Designing a minibinder against a CENP-V/GFA domain-containing protein

The starting design is a helical minibinder of 64 residues that lays its third helix against the target, a CENP-V/GFA domain-containing protein. All structures and binding outcomes here are computed predictions, with nothing measured in the laboratory.

Target sequence: MSQASPVYQGSCLCQGIRYEIKGDIGDIIQCHCQRCRKANGTAFATNAPINSTDFKITQGEDLVKKFAVNGVYRWFCSECGSPLISSRDAQPELYRLRIGTLDTPLDQKPTMHIFAASKAEWESICDNLPQYDERP

Starting design: GRGRNRSKLSDEQLEAKYRALIERMRAEPSPVRQADLMADFLEDLDKDDYENYLPRVKEAMAAQ

Predicted complex (target, then binder):
Amino acid sequence: MSQASPVYQGSCLCQGIRYEIKGDIGDIIQCHCQRCRKANGTAFATNAPINSTDFKITQGEDLVKKFAVNGVYRWFCSECGSPLISSRDAQPELYRLRIGTLDTPLDQKPTMHIFAASKAEWESICDNLPQYDERP
Amino acid sequence: GRGRNRSKLSDEQLEAKYRALIERMRAEPSPVRQADLMADFLEDLDKDDYENYLPRVKEAMAAQ
């Protein structure tokens, strides 16, 4: 049984930013809040928590831009717009990874929908995962 | 996050939301989930309300 921490690699659309995660990726959550929908331009964001100390930008750190609202930061590529992570002053030990930017295969499935009360009216959730109006 | 583009709450509605947050937070045993609740509340505020409520939220967090 291996004791080595898993290593994941990811990148933005233009490949200008590359990152590495040396550690576990937590439960995958689909967040339907309006902030996630606007920040990603999607019906929901697919995120998972990671320890901030496990995350490292390995290329293109100068391309990373952060949009800040009230102590919440959304990091994205200034060249191509790809959203990468969100971070919070209230919880500096955790980042929320946009798992769609992973290049390494991930053998995990989404576990729940949060902020389902804010779901877009044009979307239908068709899986059987738990749905929470805000949070469990 | 809210369904329709965020509507500005009245001062009374916002204060009620804050009181509900504090009650929810005090019932929540997980510090991680407490931080989630606080960050959600703060992120939705406009600038003036954020500056008004941030010290109150920090004080409530420290009382944990």

Much of the interface pairs acidic side chains on helix 3 with the target's arginines. Binder Asp36 forms salt bridges with Arg88, Arg96 and Arg135; Asp40 with Arg35, Arg88 and Arg135; Glu43 with Arg35 and Arg74; and Asp44 with Arg35. Near the start of the helix, binder Val32 and Ala35 rest on target Leu94 and Gln91, respectively. At the other end, binder Leu42, Leu45 and Tyr50 gather around target Asn70.

1. How does V32M rate as a modification to binding? Result: Most likely neutral, by prediction. On helix 3, methionine does what valine does, lying against target Leu94 and making a backbone hydrogen bond with Gln91. The longer side chain finds no new partner, and the starting design stays.

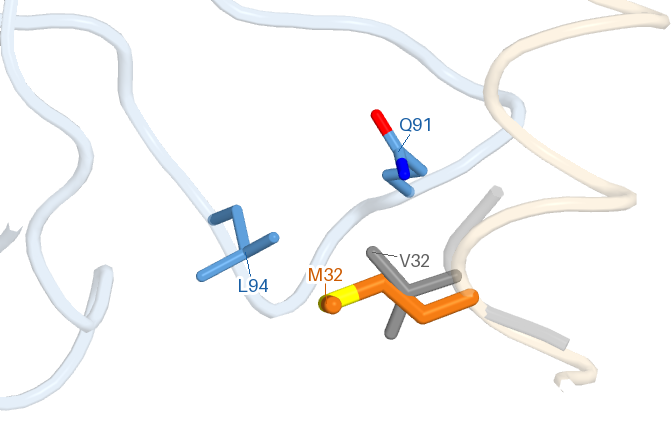
V32M beside target Gln91 and Leu94, with the old side chain in gray, the new one in orange and target residues in blue. Throughout, dashed lines are the polar contacts of just the one model drawn; the description keeps to bonds found in a majority of the models.

2. What is the net effect of combining V32M with A39S? Result: No net effect on predicted binding. Met32 adds some packing against target Gln91, while Ser39, midway along helix 3, sits against target Arg88 as alanine does. Either small side chain seems to fit there, and neither substitution is kept.

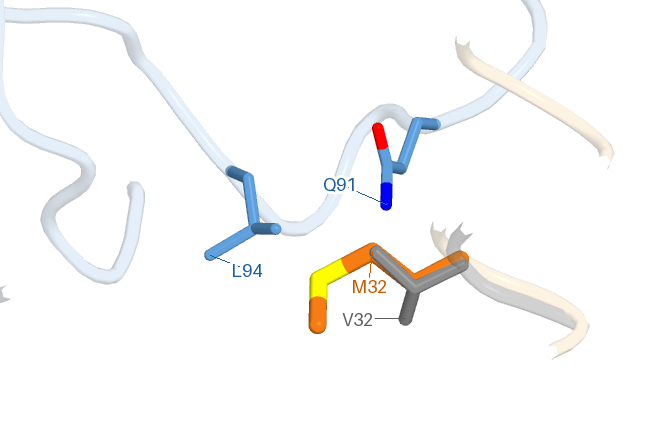
V32M with target Gln91 and Leu94.

3. Is R33W with A39S a neutral change? Result: No, it is predicted to be beneficial. Binder Arg33 on helix 3 has no stable partner, whereas tryptophan nestles against target Ile29, Ile114, Arg135 and Pro136. Ser39 stays against target Arg88. Elsewhere, binder Arg24 gains a salt bridge to target Glu134 but nears the like-charged Arg135, and binder Asp40 lets go of Arg88 and Phe115. A broad ring covering a largely nonpolar patch is a plausible cause, though this variant does not separate the substitutions. Both carry forward.

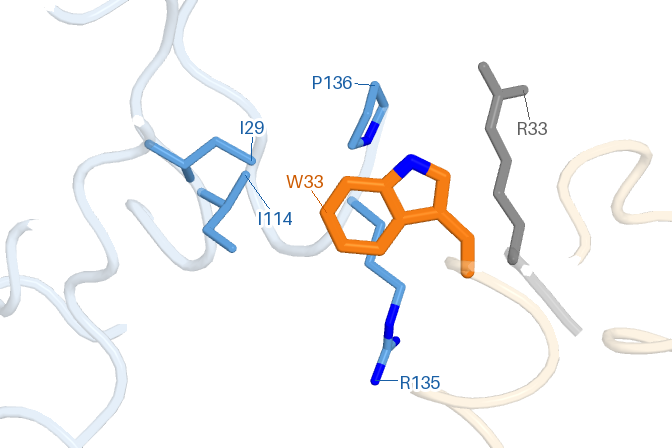
R33W with target Ile29, Ile114, Arg135 and Pro136.

4. How do W33I, A35T and Y50Q rate together? Result: Very harmful to predicted binding. The variant cannot be placed reliably on the target, so its contacts are unknown. It replaces the ring lying on target Ile29 and Ile114, the alanine on Gln91 and the helix 4 tyrosine on Asn70. Any of these could matter, and none is adopted.

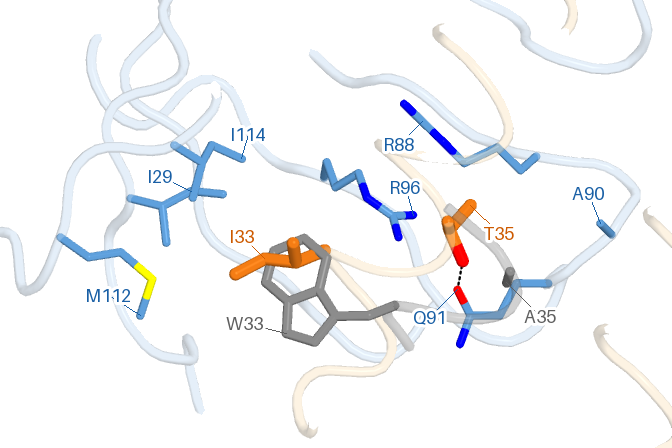
W33I and A35T among target residues including Ile29, Gln91 and Ile114.

5. What is the net effect of L37V on the best design so far? Result: Essentially none is predicted. The shorter valine on helix 3 only grazes target Arg135, where leucine packs, and binder Trp33 slips off Ile29 and Ile114. Binder Asp40 regains target Arg88 and Phe115, which may compensate. Leu37 stays.

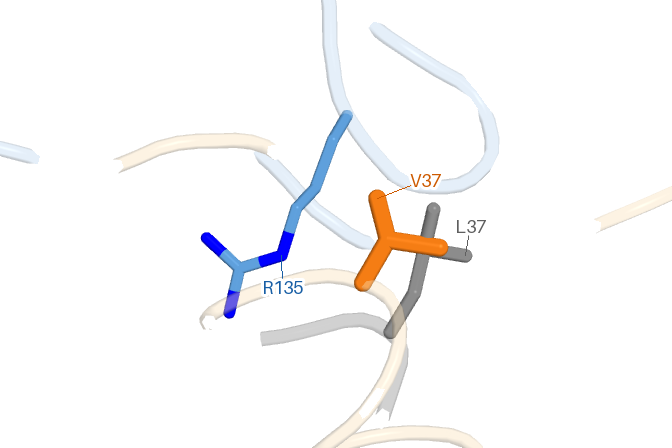
L37V beside target Arg135.

6. Is the combination of R4G, W33F and S39A neutral? Result: No, it is predicted to be detrimental. Phenylalanine keeps target Ile29 but misses Ile114, Arg135 and Pro136, and binder Arg24 trades its Glu134 salt bridge for hydrogen bonds to the target backbone. Position 4 on helix 1 has no lasting contact either way, and Ala39 still meets target Arg88. The smaller ring is the likeliest cause, though it is not tested alone. The variant is dropped.

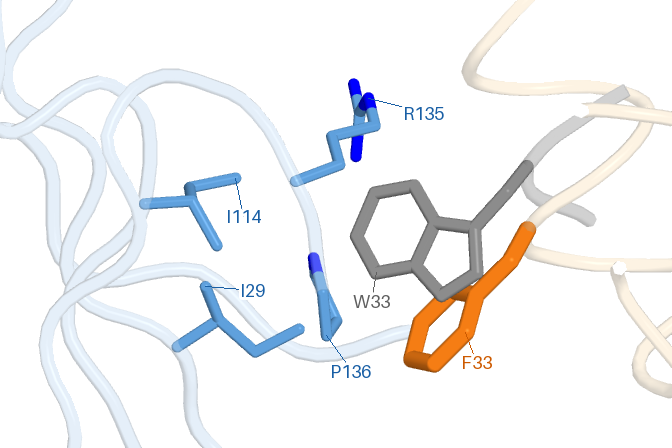
W33F with target Ile29, Ile114, Arg135 and Pro136.

7. How does W33A with E43A rate? Result: Harmful, according to the prediction. Ala33 leaves the tryptophan's patch uncovered. Ala43 still touches target Arg35 but gives up the salt bridges to Arg35 and Arg74 and the packing against Val69 and Val72. The binder shifts, perhaps because both ends of helix 3 lose their hold, and neither substitution is kept.

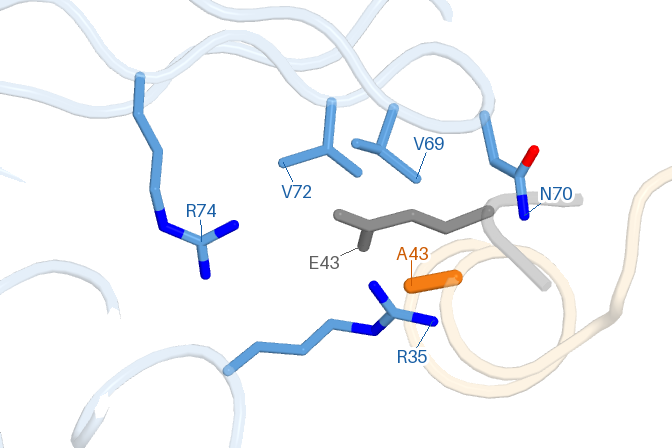
E43A with target Arg35, Val69, Asn70, Val72 and Arg74.

8. What is the net effect of E43L? Result: A net loss in predicted binding. Leucine preserves the packing against target Arg35, Val69 and Val72 and adds a backbone hydrogen bond with Asn70, but it cannot form salt bridges with Arg35 and Arg74. Binder Arg24 and Asp36 also lose salt bridges. This suggests that position 43 needs its negative charge as well as its bulk, and Glu43 stays.

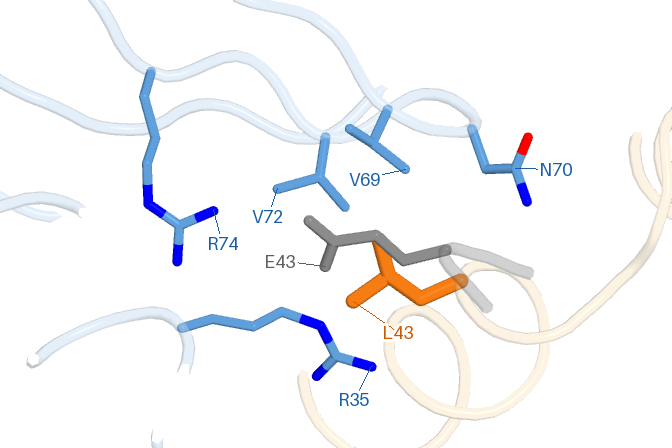
E43L with target Arg35, Val69, Asn70, Val72 and Arg74.

9. Are G1M, D36M and E43R neutral as a set? Result: No, they are predicted to be severely detrimental, and no dependable bound arrangement emerges. The binder's terminal Gly1 only skims the target, but Asp36 pairs with target Arg88, and Glu43 with Arg35 and Arg74. Removing these acids and putting a positive charge among arginines probably spoils the charge match. The set is discarded.

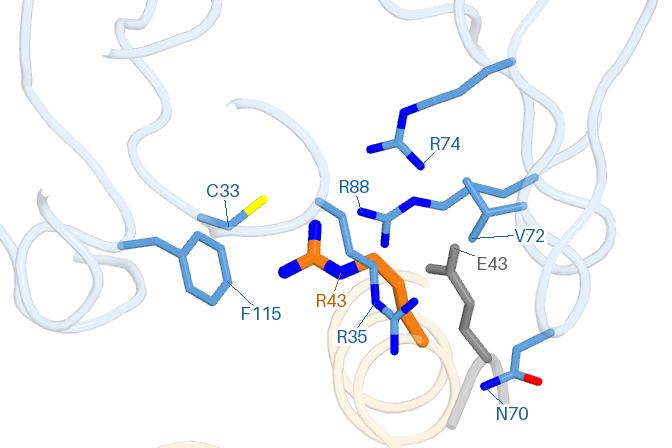
E43R among target residues including Arg35, Asn70, Val72 and Arg74.

10. How do R24Y, A35G and D44V rate together? Result: They are expected to harm binding. Tyr24 on helix 2 loses the salt bridge to target Glu134 and only brushes Pro136. On helix 3, Val44 loses the salt bridge to target Arg35, and Gly35 hardly reaches Gln91, where alanine rests. Glycine can also loosen a helix. The blame cannot be divided, and none is kept.

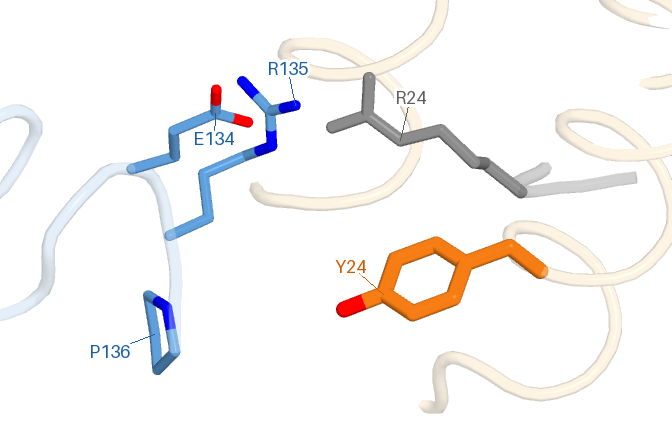
R24Y with target Glu134, Arg135 and Pro136.

11. What is the net effect of V32M on the best design so far? Result: A net gain in predicted binding. In this design Val32 only grazes target Gln91, Leu94 and Arg96, whereas the longer, flexible methionine settles against Pro49, Leu94 and Arg96. Binder Ala35 also picks up target Ala90, while Asp36 stops packing against Arg135. The same substitution is neutral in variants 1 and 2, which lack Trp33, so the tryptophan may seat the helix where extra reach is useful. Met32 carries forward.

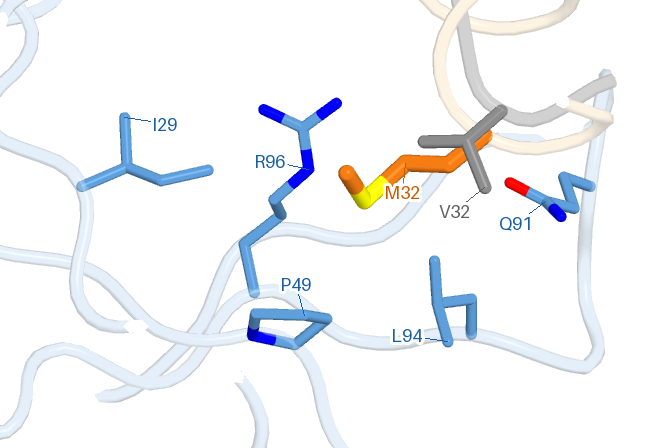
V32M with target Ile29, Pro49, Gln91, Leu94 and Arg96.

12. Is K8G neutral as far as binding goes? Result: Yes, it is predicted to be neutral. Neither lysine nor glycine at this helix 1 position holds a contact with the target, so the interface has little to gain or lose. Lys8 stays.

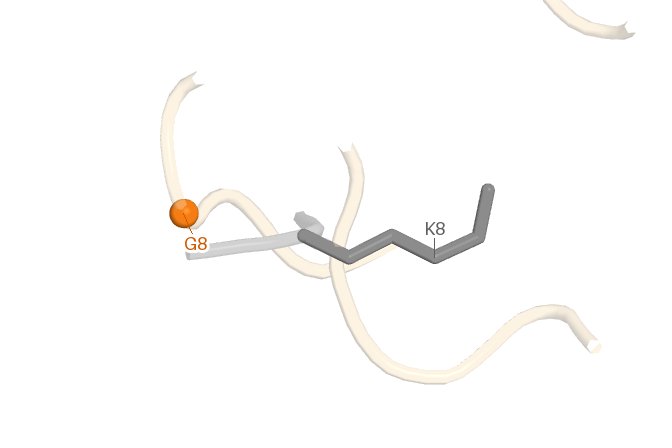
K8G, with no target residue near enough to draw.

13. How do S10T, Q34R and V57I rate together? Result: Beneficial to predicted binding. These binder positions lie in a loop, helix 3 and helix 4, respectively, and none engages the target steadily before or after. The contacts do not explain the gain, and no single substitution can take the credit. All three carry forward.

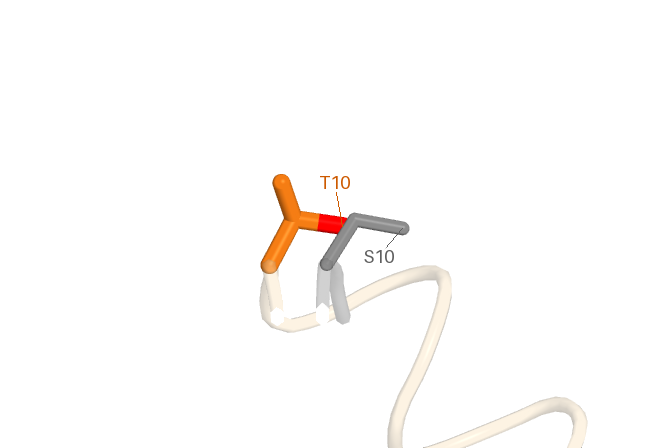
S10T, with no target residue close enough to show.

14. What is the net effect of M32D? Result: A large net loss in predicted binding. Methionine lies against target Pro49 and Leu94 and makes a backbone hydrogen bond with Arg96; with aspartate, the binder has no convincing placement. A short, charged side chain probably pays to shed water at this greasy spot without filling it. Met32 stays.

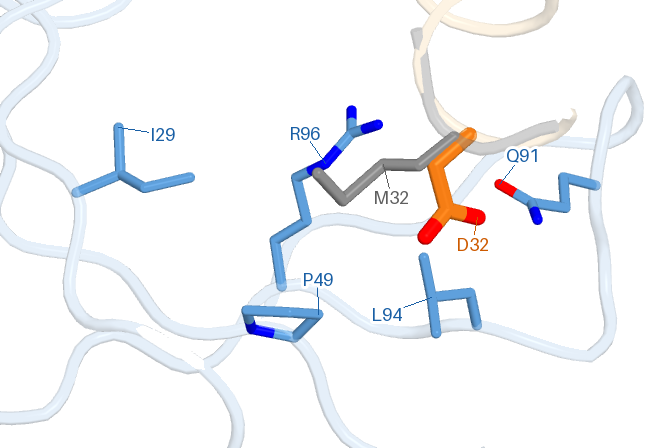
M32D laid onto the earlier design's pose, with target Ile29, Pro49, Gln91, Leu94 and Arg96.

15. Is W33I with A35M a neutral change? Result: No, it is predicted to be strongly detrimental. Ile33 holds none of the tryptophan's contacts, while Met35 meets target Ala90 and Gln91 as alanine does. The binder shifts, its Met32 leaving target Pro49 and its Arg24 leaving Glu134. Being nonpolar may not be enough at position 33, although the added bulk at 35 could contribute. Both are dropped.

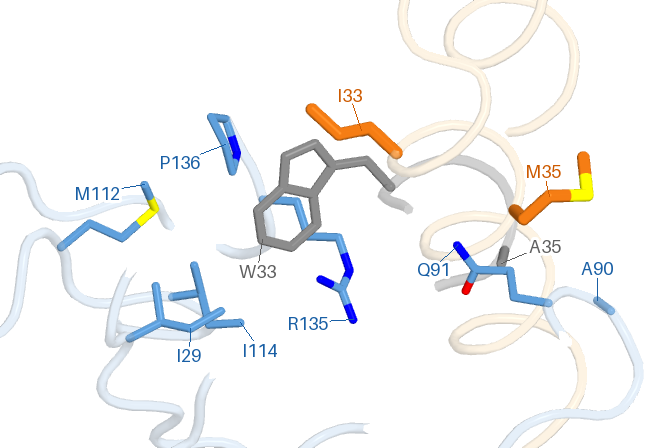
W33I and A35M among target residues including Ile29, Ala90, Gln91 and Ile114.

16. How does W33N rate as a modification? Result: Very harmful to predicted binding. Small, polar asparagine gives up the packing against target Ile29, Ile114, Arg135 and Pro136. Binder Met32 also comes off target Pro49, and Leu37 off Arg135. This variant isolates position 33, and it suggests that the tryptophan both covers its own patch and steadies its neighbours. Trp33 stays.

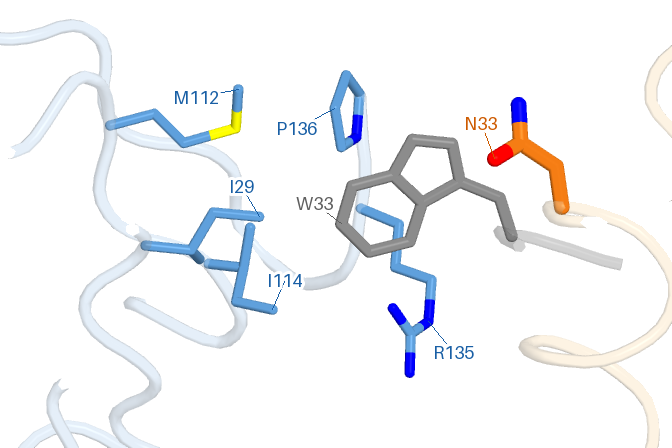
W33N with target Ile29, Met112, Ile114, Arg135 and Pro136.

17. What is the net effect of Q13E, M32I and E59A? Result: A net loss in predicted binding. Ile32 keeps target Leu94 but loses Pro49 and the backbone hydrogen bond with Arg96, while binder Asp36 gains packing against Arg88 and Arg135. Positions 13 and 59, on helices 2 and 4, have no stable target partner either way. The shorter reach of branched isoleucine is a reasonable but unproven explanation. The variant is set aside.

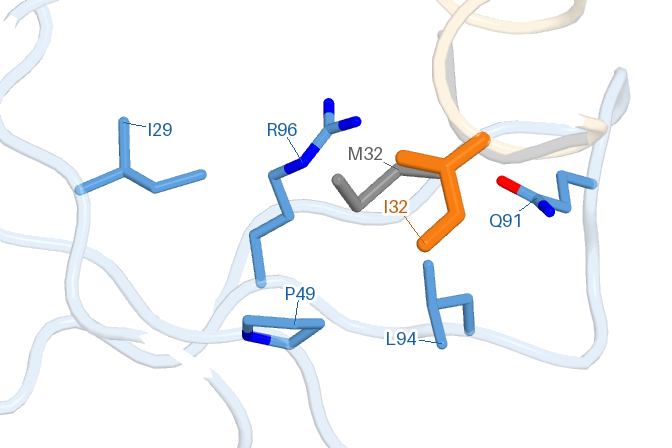
M32I with target Ile29, Pro49, Gln91, Leu94 and Arg96.

18. Are D36I, E43G and Y50K neutral together? Result: No, they are predicted to be highly detrimental, leaving the binder's position uncertain. The variant removes the acids that pair with target Arg135, Arg35 and Arg74, along with the ring resting on Asn70. As in variant 9, a poorer match to the target's positive charge is a likely factor. None is kept.

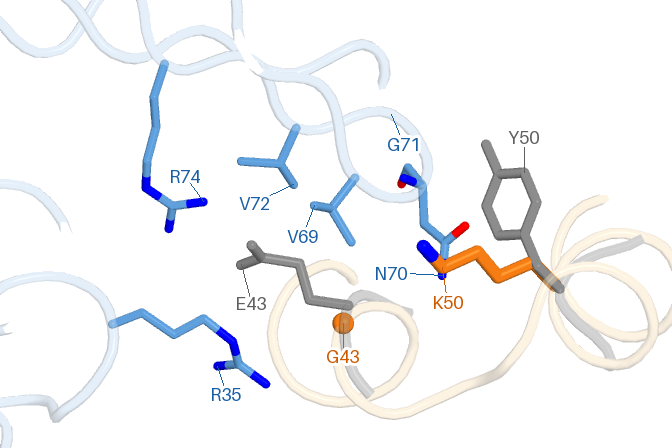
E43G and Y50K laid onto the earlier design's pose, with target residues including Arg35, Asn70 and Arg74.

19. How does P31L with D36Y rate? Result: The pair is expected to be very harmful. Position 31, at the start of helix 3, only brushes target Gln91 either way. Tyr36 trades the salt bridge with target Arg135 for packing against Arg96 and Ile114, and binder Glu28 pairs with Arg135 instead. Losing the acid may be costly, as may losing a proline that helps start the helix. Both substitutions are dropped.

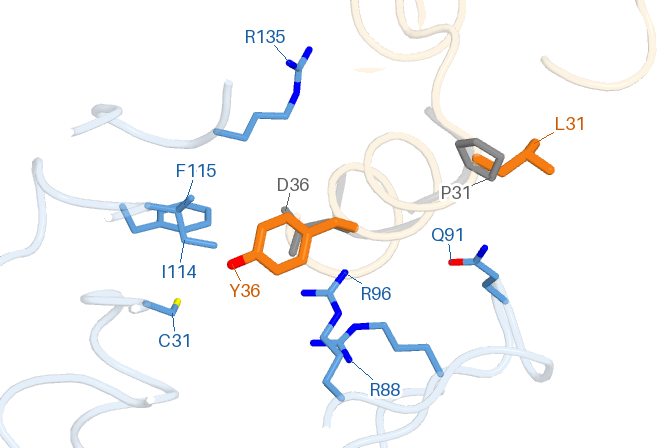
D36Y and P31L among target residues including Gln91, Arg96, Ile114 and Arg135.

The best design overall is variant 13, which carries S10T, V32M, R33W, Q34R, A39S and V57I. It is predicted to bind far better than the starting design, and its interface is modelled with confidence.

Final design: GRGRNRSKLTDEQLEAKYRALIERMRAEPSPMWRADLMSDFLEDLDKDDYENYLPRIKEAMAAQ

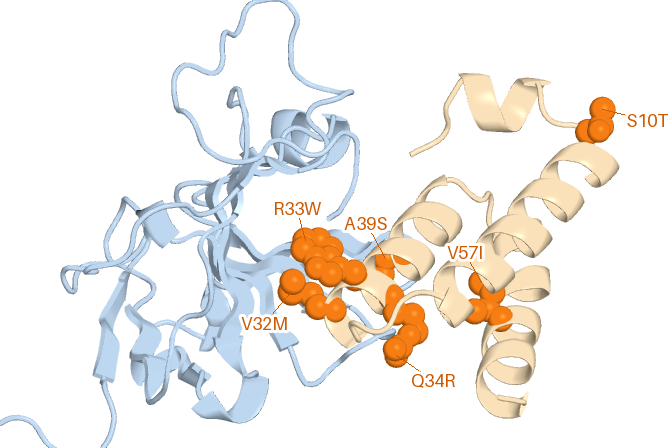
The whole final complex, with the target in pale blue, the binder in pale orange and side chains that differ from the start as orange spheres.

For this target, the predictions favor a helix with large nonpolar side chains at one end and acids along the rest of its contact face. At binder position 33 they prefer tryptophan, which spans target Ile29, Ile114, Arg135 and Pro136. With that in place, they prefer methionine at 32, reaching target Pro49 and Leu94.

Among the binder's acids, Glu43 has the clearest support, pairing with target Arg35 and Arg74 while lying against Val69 and Val72. Asp36, paired with target Arg135, and Asp44, paired with Arg35, also look worth keeping, though they are only changed in combinations. Asp40 pairs with Arg35 too but is untested. Small side chains serve at binder positions 35 and 39, against target Ala90, Gln91 and Arg88. At the edges, binder Arg24 pairs with target Glu134, and Leu42, Leu45 and Tyr50 hold target Asn70.

The predictions argue against a smaller side chain at 33, aspartate at 32 and stripping acids from the face that meets the target's arginines. They are more tolerant of valine at 37 and glycine at 8.